A nanobody against ribonuclease P protein component 2

The starting design was a 122-residue nanobody modelled against a mostly helical face of ribonuclease P protein component 2 from a Candidatus Bathyarchaeota archaeon, with all three CDRs and part of the framework in contact. Every structure here was predicted, and every binding outcome was computed from those structures rather than measured.

Target: MVKLFRQRYLMFKVVCGKTLSKTEVWKAIVESFRMLLGVLGLSQANLTLIEYDEKKQVGVLRCSHKFLDAVRASLTFINQINNEKANVYSLRVSGTLKTLHEFKAKIAEKL

Starting nanobody: QVQLQESGGGSVQAGGSLTLSCAASGYTRGIIFYGWFRQAPGKENEGVAAILLKYGIITYADSVKGRFTISRDNAKDTVYLRMNSLKPEDTAIYYCASVKLSGKYKEPEIYWGQGTQVTVSS

A model of the two together, with the target as the first chain:
Amino acid sequence: MVKLFRQRYLMFKVVCGKTLSKTEVWKAIVESFRMLLGVLGLSQANLTLIEYDEKKQVGVLRCSHKFLDAVRASLTFINQINNEKANVYSLRVSGTLKTLHEFKAKIAEKL
Amino acid sequence: QVQLQESGGGSVQAGGSLTLSCAASGYTRGIIFYGWFRQAPGKENEGVAAILLKYGIITYADSVKGRFTISRDNAKDTVYLRMNSLKPEDTAIYYCASVKLSGKYKEPEIYWGQGTQVTVSS
Repeated sequence: MVKLFRQRYLMFKVVCGKTLSKTEVWKAIVESFRMLLGVLGLSQANLTLIEYDEKKQVGVLRCSHKFLDAVRASLTFINQINNEKANVYSLRVSGTLKTLHEFKAKIAEKL
Repeated sequence: QVQLQESGGGSVQAGGSLTLSCAASGYTRGIIFYGWFRQAPGKENEGVAAILLKYGIITYADSVKGRFTISRDNAKDTVYLRMNSLKPEDTAIYYCASVKLSGKYKEPEIYWGQGTQVTVSS
């Protein structure tokens, strides 16, 4: 059985008055997720930051499909990162990275 | 727009039980998440229990596992937190929160209740 391969990729945008590093963004996402779902939920979700473009402040998360809505919620609860006002928006969800990379290229001017 | 109203808070002796309710009203279609959070004096807001509606996934903070149970009555748009074996460290204001996806772009929004006080005496 290949149940372990039911994954989703979520592309997100960080809006903040300053440029945030990959590490700062990842830490904020993990902390928000842990606040909502706890350590066990974090383990079960297989949440991973696949990519982060620091210039565009756009990244891609991977998670189990069952926890996609948990990830969406976790991003929405973020209202600051390192004491700077910040919001994190979901842009697109896909079952493959290829689709997200095509989407990112398509909207590059708007980012 | 979603409104959340908590009820069921109060004072109880250590070892006692309380059940909190969170009634959702307004445009509740598209809610994907309910959670209970608490804030004790001088402490940060802490997640207590959550339910993800699509797959029925339920999670708890380690400090409340085995003592607290989250449940949902879909017909009434009401979420419950049954709290057993209460300890003084459970004293806090308890908040219900929900997340709803709305519009054609499925933009998530958070809604919070006003909070309900739980006080546990030793």

Numbering runs sequentially along each chain, without an antibody scheme. The binder's Phe33, Phe37, Ala97, Val99, Ile110 and Trp112 gathered around target Phe77. In CDR2, Leu52, Tyr55, Ile57 and Thr59 covered the target's Leu37, His65, Lys66, Phe67 and Ala70. Binder Ile32, Leu101 and Pro108 met target Asp69, Arg72 and Thr76, respectively. Each variant was made from the best design so far, the incumbent, and compared with it. Mutations always refer to the binder.

The first variant was Glu107Asn, at a CDR3 glutamate with no steady target contact. From what the model said, it likely enhanced binding, and it became the incumbent. Asn107 only grazed target Ser90, while binder Pro108 gained contact with that serine and binder Leu52 with target Asp69. The benefit may have come from a small resettling of the interface.

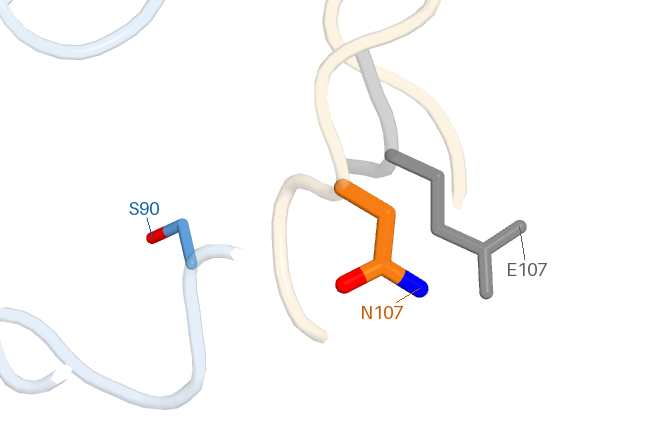
Glu107Asn near target Ser90, with the old side chain gray, the new one orange and target residues blue. Here and below, any dashes link polar atoms that lie close in one sampled model; some don't hold up in repeat predictions, and the text doesn't count them.

Next came Thr59Leu with Leu101Gln. In the incumbent, Thr59 hydrogen-bonded to the backbone of target Leu36 and touched Leu37, while binder Leu101 lay against target Arg72. The thing to know about this pair is that it weakened the predicted interaction. Leu59 reached target Leu37 and Gly41 but had no hydroxyl for the bond, and Gln101 hardly met Arg72. Either loss could have been responsible.

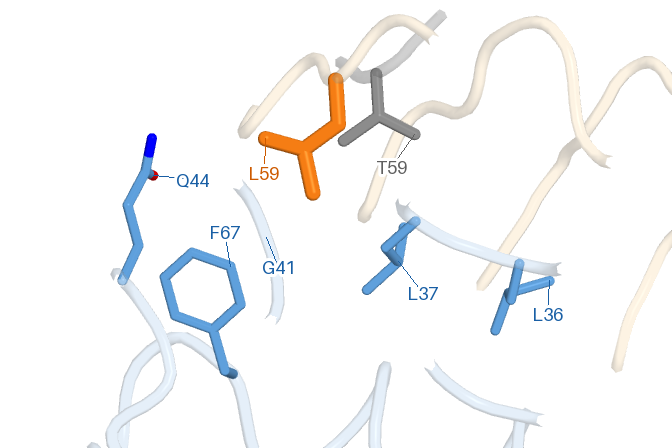
Thr59Leu with target Leu36, Leu37 and Gly41.

Tyr55Asp replaced the CDR2 ring that rested on target His65 and Lys66. Following this mutation, the binder was predicted to bind far more weakly. Asp55 lost His65 and only brushed Lys66. An acid beside a lysine sounds attractive, but aspartate was probably too short to replace the ring's broad contact.

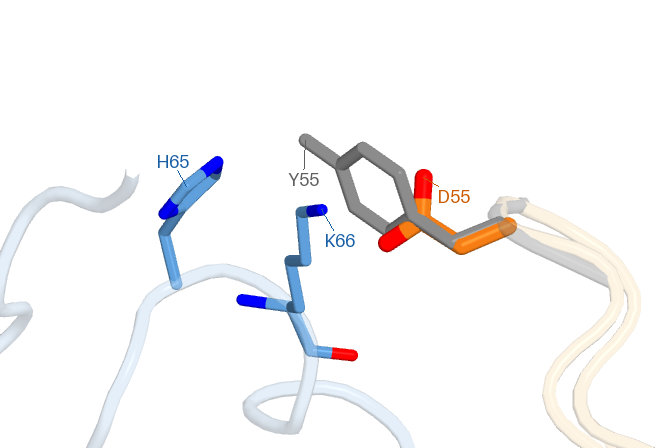
Tyr55Asp beside target His65 and Lys66.

Phe33Gln and Pro108Asn changed a ring touching target Leu36, Ala73 and Phe77 and a proline touching target Arg72, Thr76 and Ser90. According to the model, they likely diminished binding severely. No reliable pose emerged, so there were no new contacts to read. A polar amide in a hydrophobic patch was a plausible cause, though the mutations were not separated.

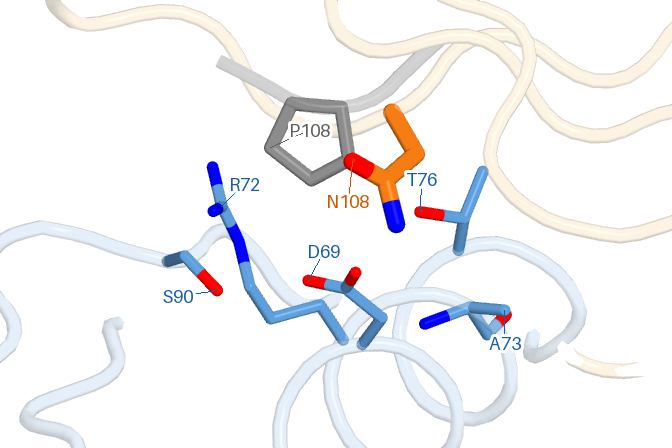
Pro108Asn with target Arg72, Thr76 and Ser90.

Leu52Pro and Leu101Asp replaced two leucines, the first against target Asp69 and Ala70 and the second against target Arg72. Together they greatly weakened the computed interaction, and the model could not place the binder with confidence. Proline restricts the backbone and may have distorted CDR2, but this variant alone could not assign blame.

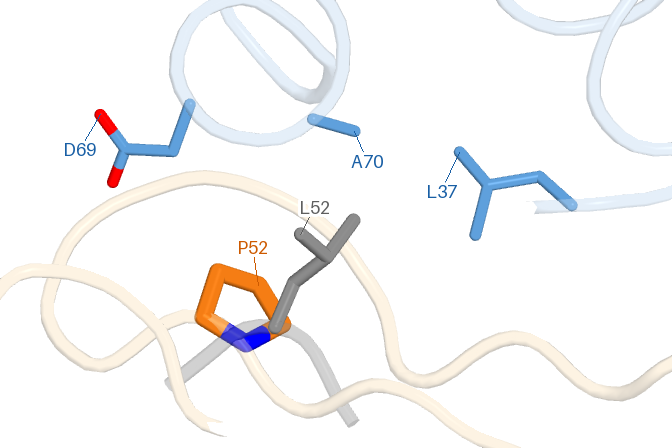
Leu52Pro with target Leu37, Asp69 and Ala70.

Phe33Met put a flexible hydrophobic chain where the ring had met target Leu36, Ala73 and Phe77. After the swap, modelled binding was much weaker. Met33 kept Leu36 and Phe77 but lost Ala73, and binder Ile32, Leu52 and Ala97 also shed contacts. Hydrophobicity alone seemed insufficient here, and the ring's flat shape probably mattered.

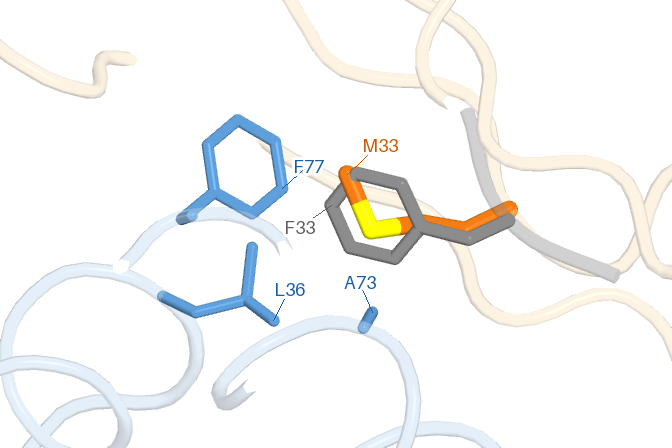
Phe33Met with target Leu36, Ala73 and Phe77.

Thr59Leu then appeared alone, at the threonine bonded to target Leu36 and touching Leu37. The model indicated that it likely reduced binding sharply. Leu59 again contacted target Leu37 and Gly41 without the hydrogen bond, and binder Phe33 and Ala97 came away from target Phe77. The contacts did not establish why the earlier pairing with Leu101Gln had suffered less.

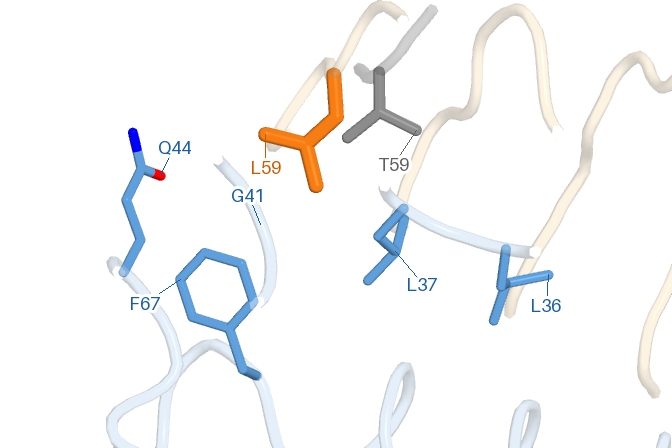
Thr59Leu among target Leu36, Leu37, Gly41, Gln44 and Phe67.

Thr59Val kept the shape of the residue facing target Leu36 and Leu37, exchanging its hydroxyl for a methyl. The upshot was a much weaker predicted interaction. Val59 still touched Leu37, but the bond to the Leu36 backbone was gone. Because the two side chains are nearly the same size, this was the cleanest hint that the hydroxyl mattered.

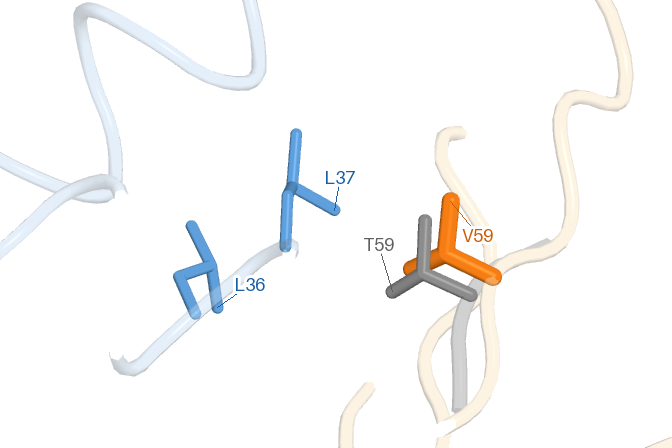
Thr59Val beside target Leu36 and Leu37.

Tyr55Ala and Leu101Phe altered the residues lying on target His65 and Lys66 and on target Arg72, respectively. With both in place, the binder was expected to bind far more weakly. Ala55 scarcely reached Lys66, whereas Phe101 stayed against Arg72. The missing tyrosine ring looked the likelier cause, although a cost from Phe101 could not be excluded.

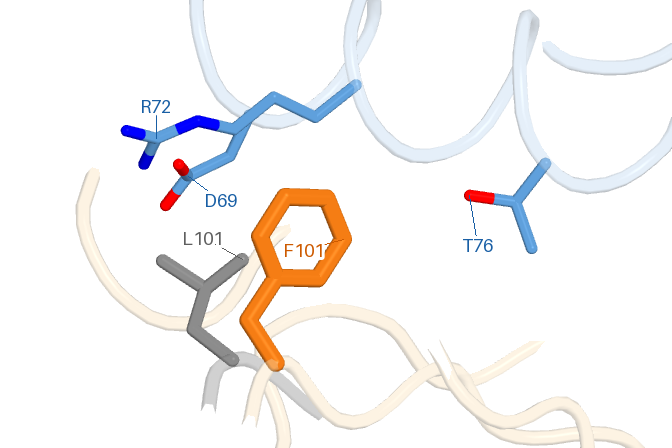
Leu101Phe with target Asp69, Arg72 and Thr76.

Tyr55Glu put a longer acid in place of the ring on target His65 and Lys66. Going by the model, it likely diminished binding, though less drastically than aspartate had. Glu55 held on to Lys66 but lost His65. Its extra methylene probably preserved some of the packing that the shorter acid had given up.

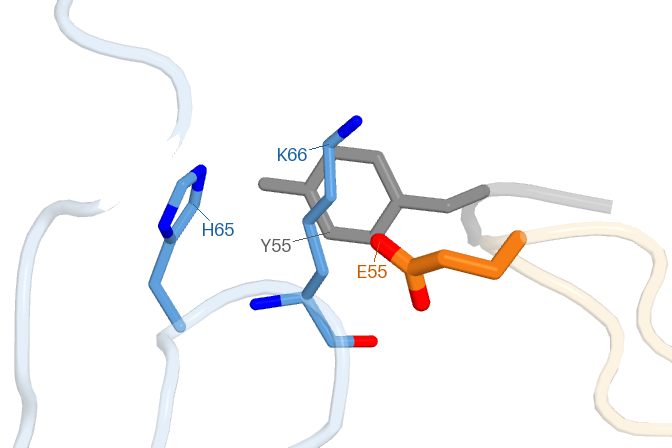
Tyr55Glu beside target His65 and Lys66.

Thr59Met lengthened the side chain that bonded to target Leu36 and leaned on Leu37. Its effect was to weaken the modelled interaction. Met59 retained only the Leu37 contact, again pointing to the missing hydrogen bond. Its flexibility may explain why it cost less than leucine or valine had alone.

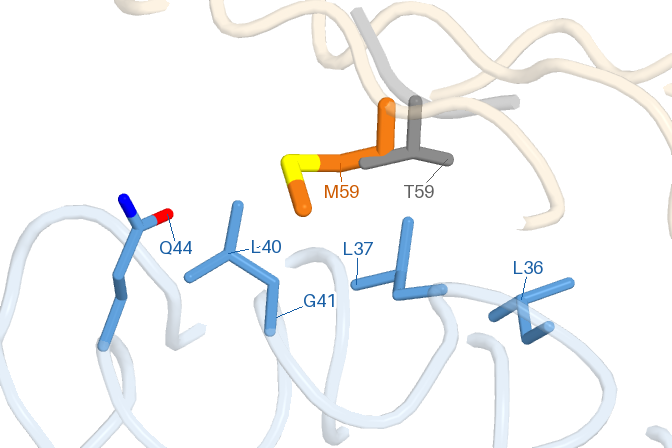
Thr59Met with target Leu36, Leu37, Leu40, Gly41 and Gln44.

Lys106Pro and Ile110Leu changed CDR3, where the lysine had skimmed target Arg72 and the isoleucine had sat on target Thr76 and Phe77. Following these mutations, the binder was predicted to bind more strongly, and both entered the incumbent. Pro106 lightly touched target Ser90, and Leu110 kept the same partners. Binder Asn107 now lay against target Tyr89 and hydrogen-bonded to the Ser90 backbone. Proline may have steadied the loop while removing a positive charge near Arg72, or leucine may have fitted better.

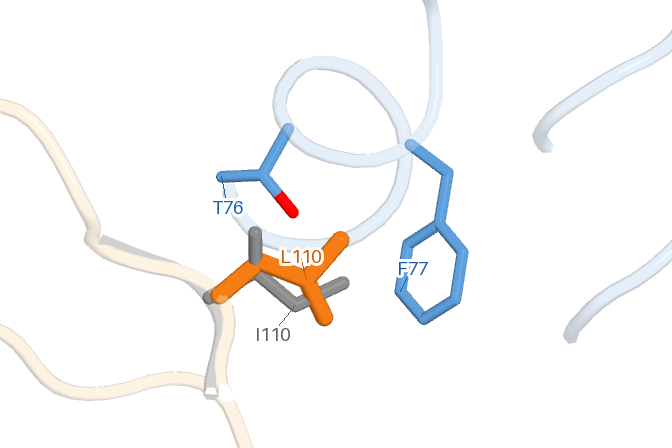
Ile110Leu beside target Thr76 and Phe77.

Tyr55Val came with the reversion Leu110Ile, replacing the ring on target His65 and Lys66 and the leucine on target Thr76 and Phe77. From what the model said, the pair likely cut binding substantially. Val55 touched only Lys66, Ile110 kept its predecessor's partners, and binder Thr59 lost its hydrogen bond. This fitted the other tyrosine replacements but left the reversion's share unknown.

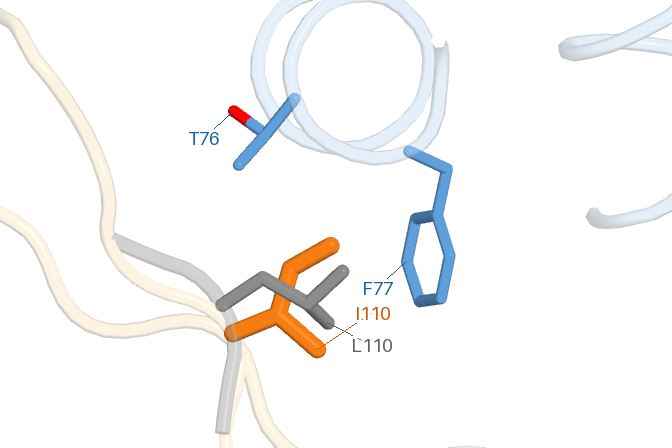
Leu110Ile beside target Thr76 and Phe77.

Val99Ile added a carbon to the CDR3 residue touching target Ala73. The thing to know about this mutation is that it greatly weakened the predicted interaction. Ile99 reached target Thr76 and Phe77 as well as Ala73, while binder Leu110 lost Thr76. The larger side chain may have crowded an already filled space, so extra contacts need not mean a better fit.

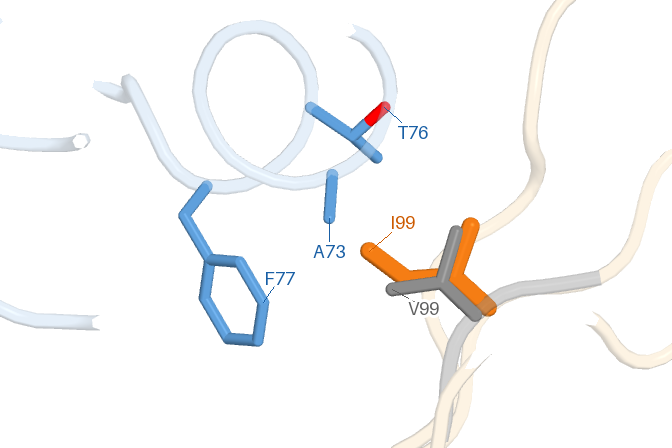
Val99Ile with target Ala73, Thr76 and Phe77.

Ile32Val and Phe33Val shortened neighbouring CDR1 residues, the first touching target Asp69 and Arg72 and the second target Leu36, Ala73 and Phe77. Afterwards, computed binding was far weaker. Val32 retained only Asp69 and Val33 only Ala73, and binder Phe37 came off target Leu36. Together the valines probably left the interface underfilled.

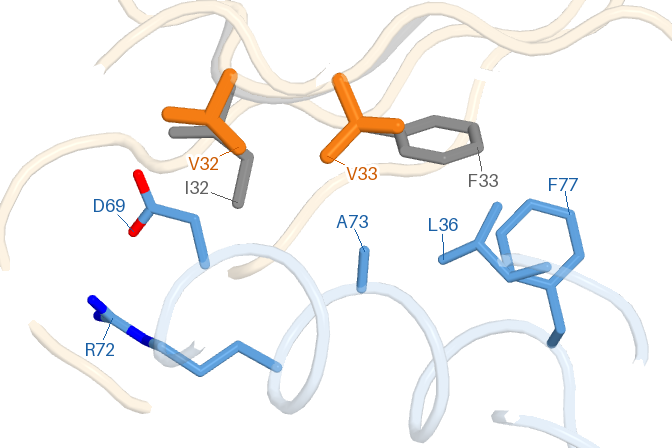
Phe33Val and Ile32Val with target Leu36, Asp69, Arg72, Ala73 and Phe77.

Ile32Leu and Val99Arg changed the isoleucine on target Asp69 and Arg72 and the valine on target Ala73. The model suggested that they likely lowered binding steeply, and it gave no trustworthy pose. A long, charged arginine probably fitted badly where even isoleucine had been costly, though Leu32 may have contributed.

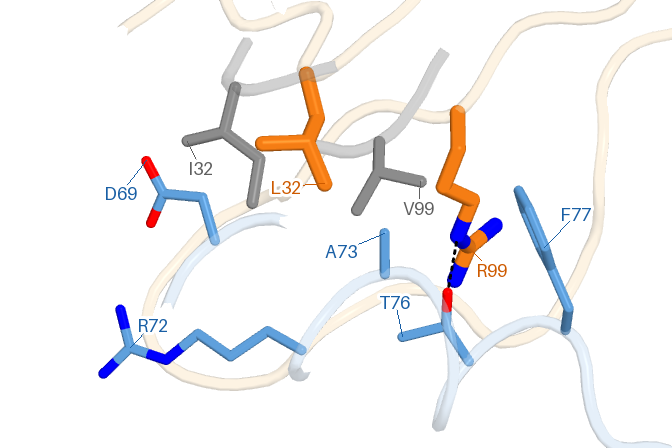
Val99Arg and Ile32Leu with target Asp69, Arg72, Ala73, Thr76 and Phe77.

Leu101Asp and Pro108Ala replaced the leucine against target Arg72 and the proline against target Arg72 and Thr76. The combination strengthened the predicted interaction and became the incumbent. Asp101 formed a salt bridge with Arg72, while Ala108 made only glancing contact. Binder Tyr105 settled against target Arg72 and Val93, and the backbone of binder Pro106 hydrogen-bonded to that arginine, although binder Asn107 gave up target Tyr89 and Ser90. Charge pairing and a freer loop may have worked together, and neither mutation was isolated. The result also cast suspicion on Leu52Pro in the earlier variant containing Asp101.

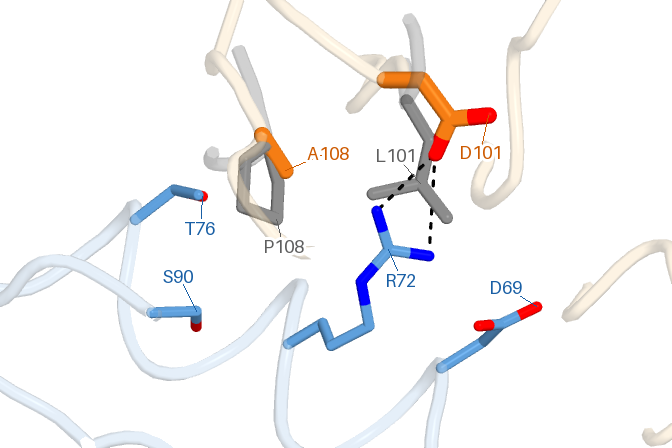
Pro108Ala and Leu101Asp with target Asp69, Arg72, Thr76 and Ser90.

Phe33Leu and Asn107Lys changed the ring on target Leu36, Ala73 and Phe77 and the asparagine whose backbone now bonded to target Arg72. Following them, the binder was expected to bind more weakly. Leu33 lost Phe77, and Lys107 lay against target Tyr89 without the Arg72 bond. Either loss could have accounted for the decline.

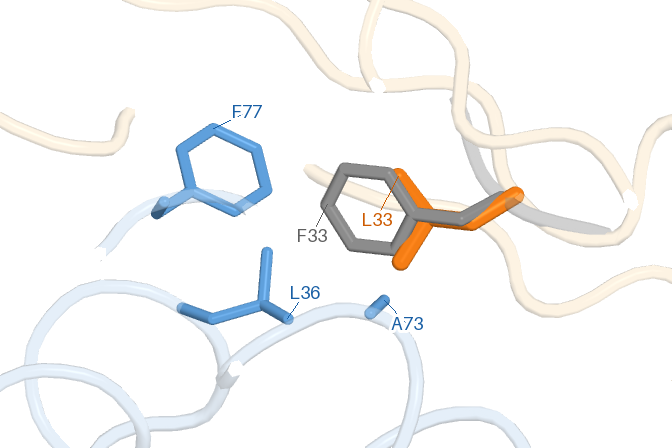
Phe33Leu with target Leu36, Ala73 and Phe77.

Ile57Tyr enlarged a CDR2 residue resting on target Lys66 and Phe67. By the model's account, it likely had no real effect on binding, so the incumbent stayed. Tyr57 kept Phe67, traded Lys66 for target Leu37 and hydrogen-bonded to target Gln44, but binder Thr59 lost its bond to target Leu36. The gains and losses may have cancelled.

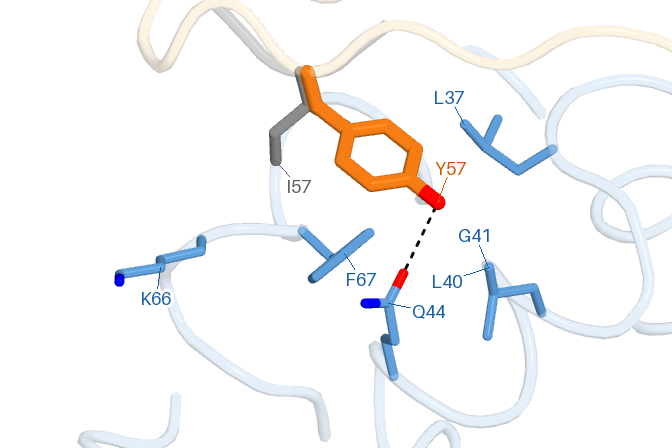
Ile57Tyr with target Leu37, Gln44, Lys66 and Phe67.

The best design overall carried Leu101Asp, Lys106Pro, Glu107Asn, Pro108Ala and Ile110Leu. Its predicted binding was far better than the starting design's, and its interface was modelled with confidence.

Final nanobody: QVQLQESGGGSVQAGGSLTLSCAASGYTRGIIFYGWFRQAPGKENEGVAAILLKYGIITYADSVKGRFTISRDNAKDTVYLRMNSLKPEDTAIYYCASVKDSGKYPNAELYWGQGTQVTVSS

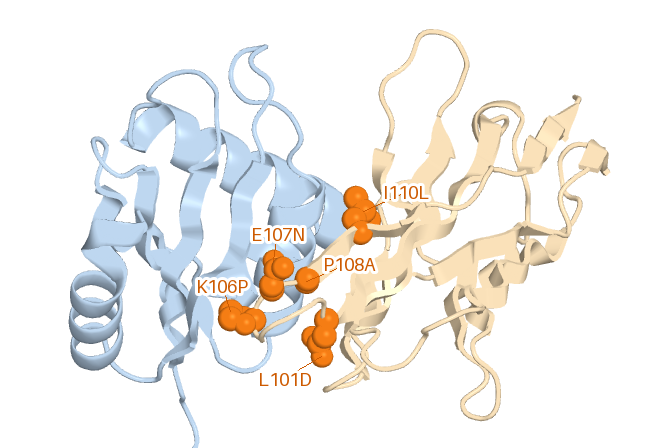
The final complex, with the target pale blue, the binder pale orange and side chains that differ from the start as orange spheres.

For this target, the predictions favored a closely fitted hydrophobic surface over its Leu36, Ala73, Thr76 and Phe77. On the binder, that meant phenylalanine at 33 and a compact valine at 99, supported by Leu110 and the unvaried Phe37, Ala97 and Trp112. In CDR2 they favored tyrosine at 55, spanning target His65 and Lys66, and threonine at 59, whose hydroxyl reached the target's Leu36 backbone. Position 57 accepted isoleucine or tyrosine.

The predicted gains all came from CDR3, which ended up surrounding target Arg72 with an acid at 101, the Tyr105 ring and backbone hydrogen bonds from Pro106 and Asn107. Most of those mutations arrived in pairs and are best borrowed that way. The predictions argued against giving up the rings at binder positions 33 and 55, making 59 purely hydrophobic, enlarging 99 and, less certainly, putting proline at 52.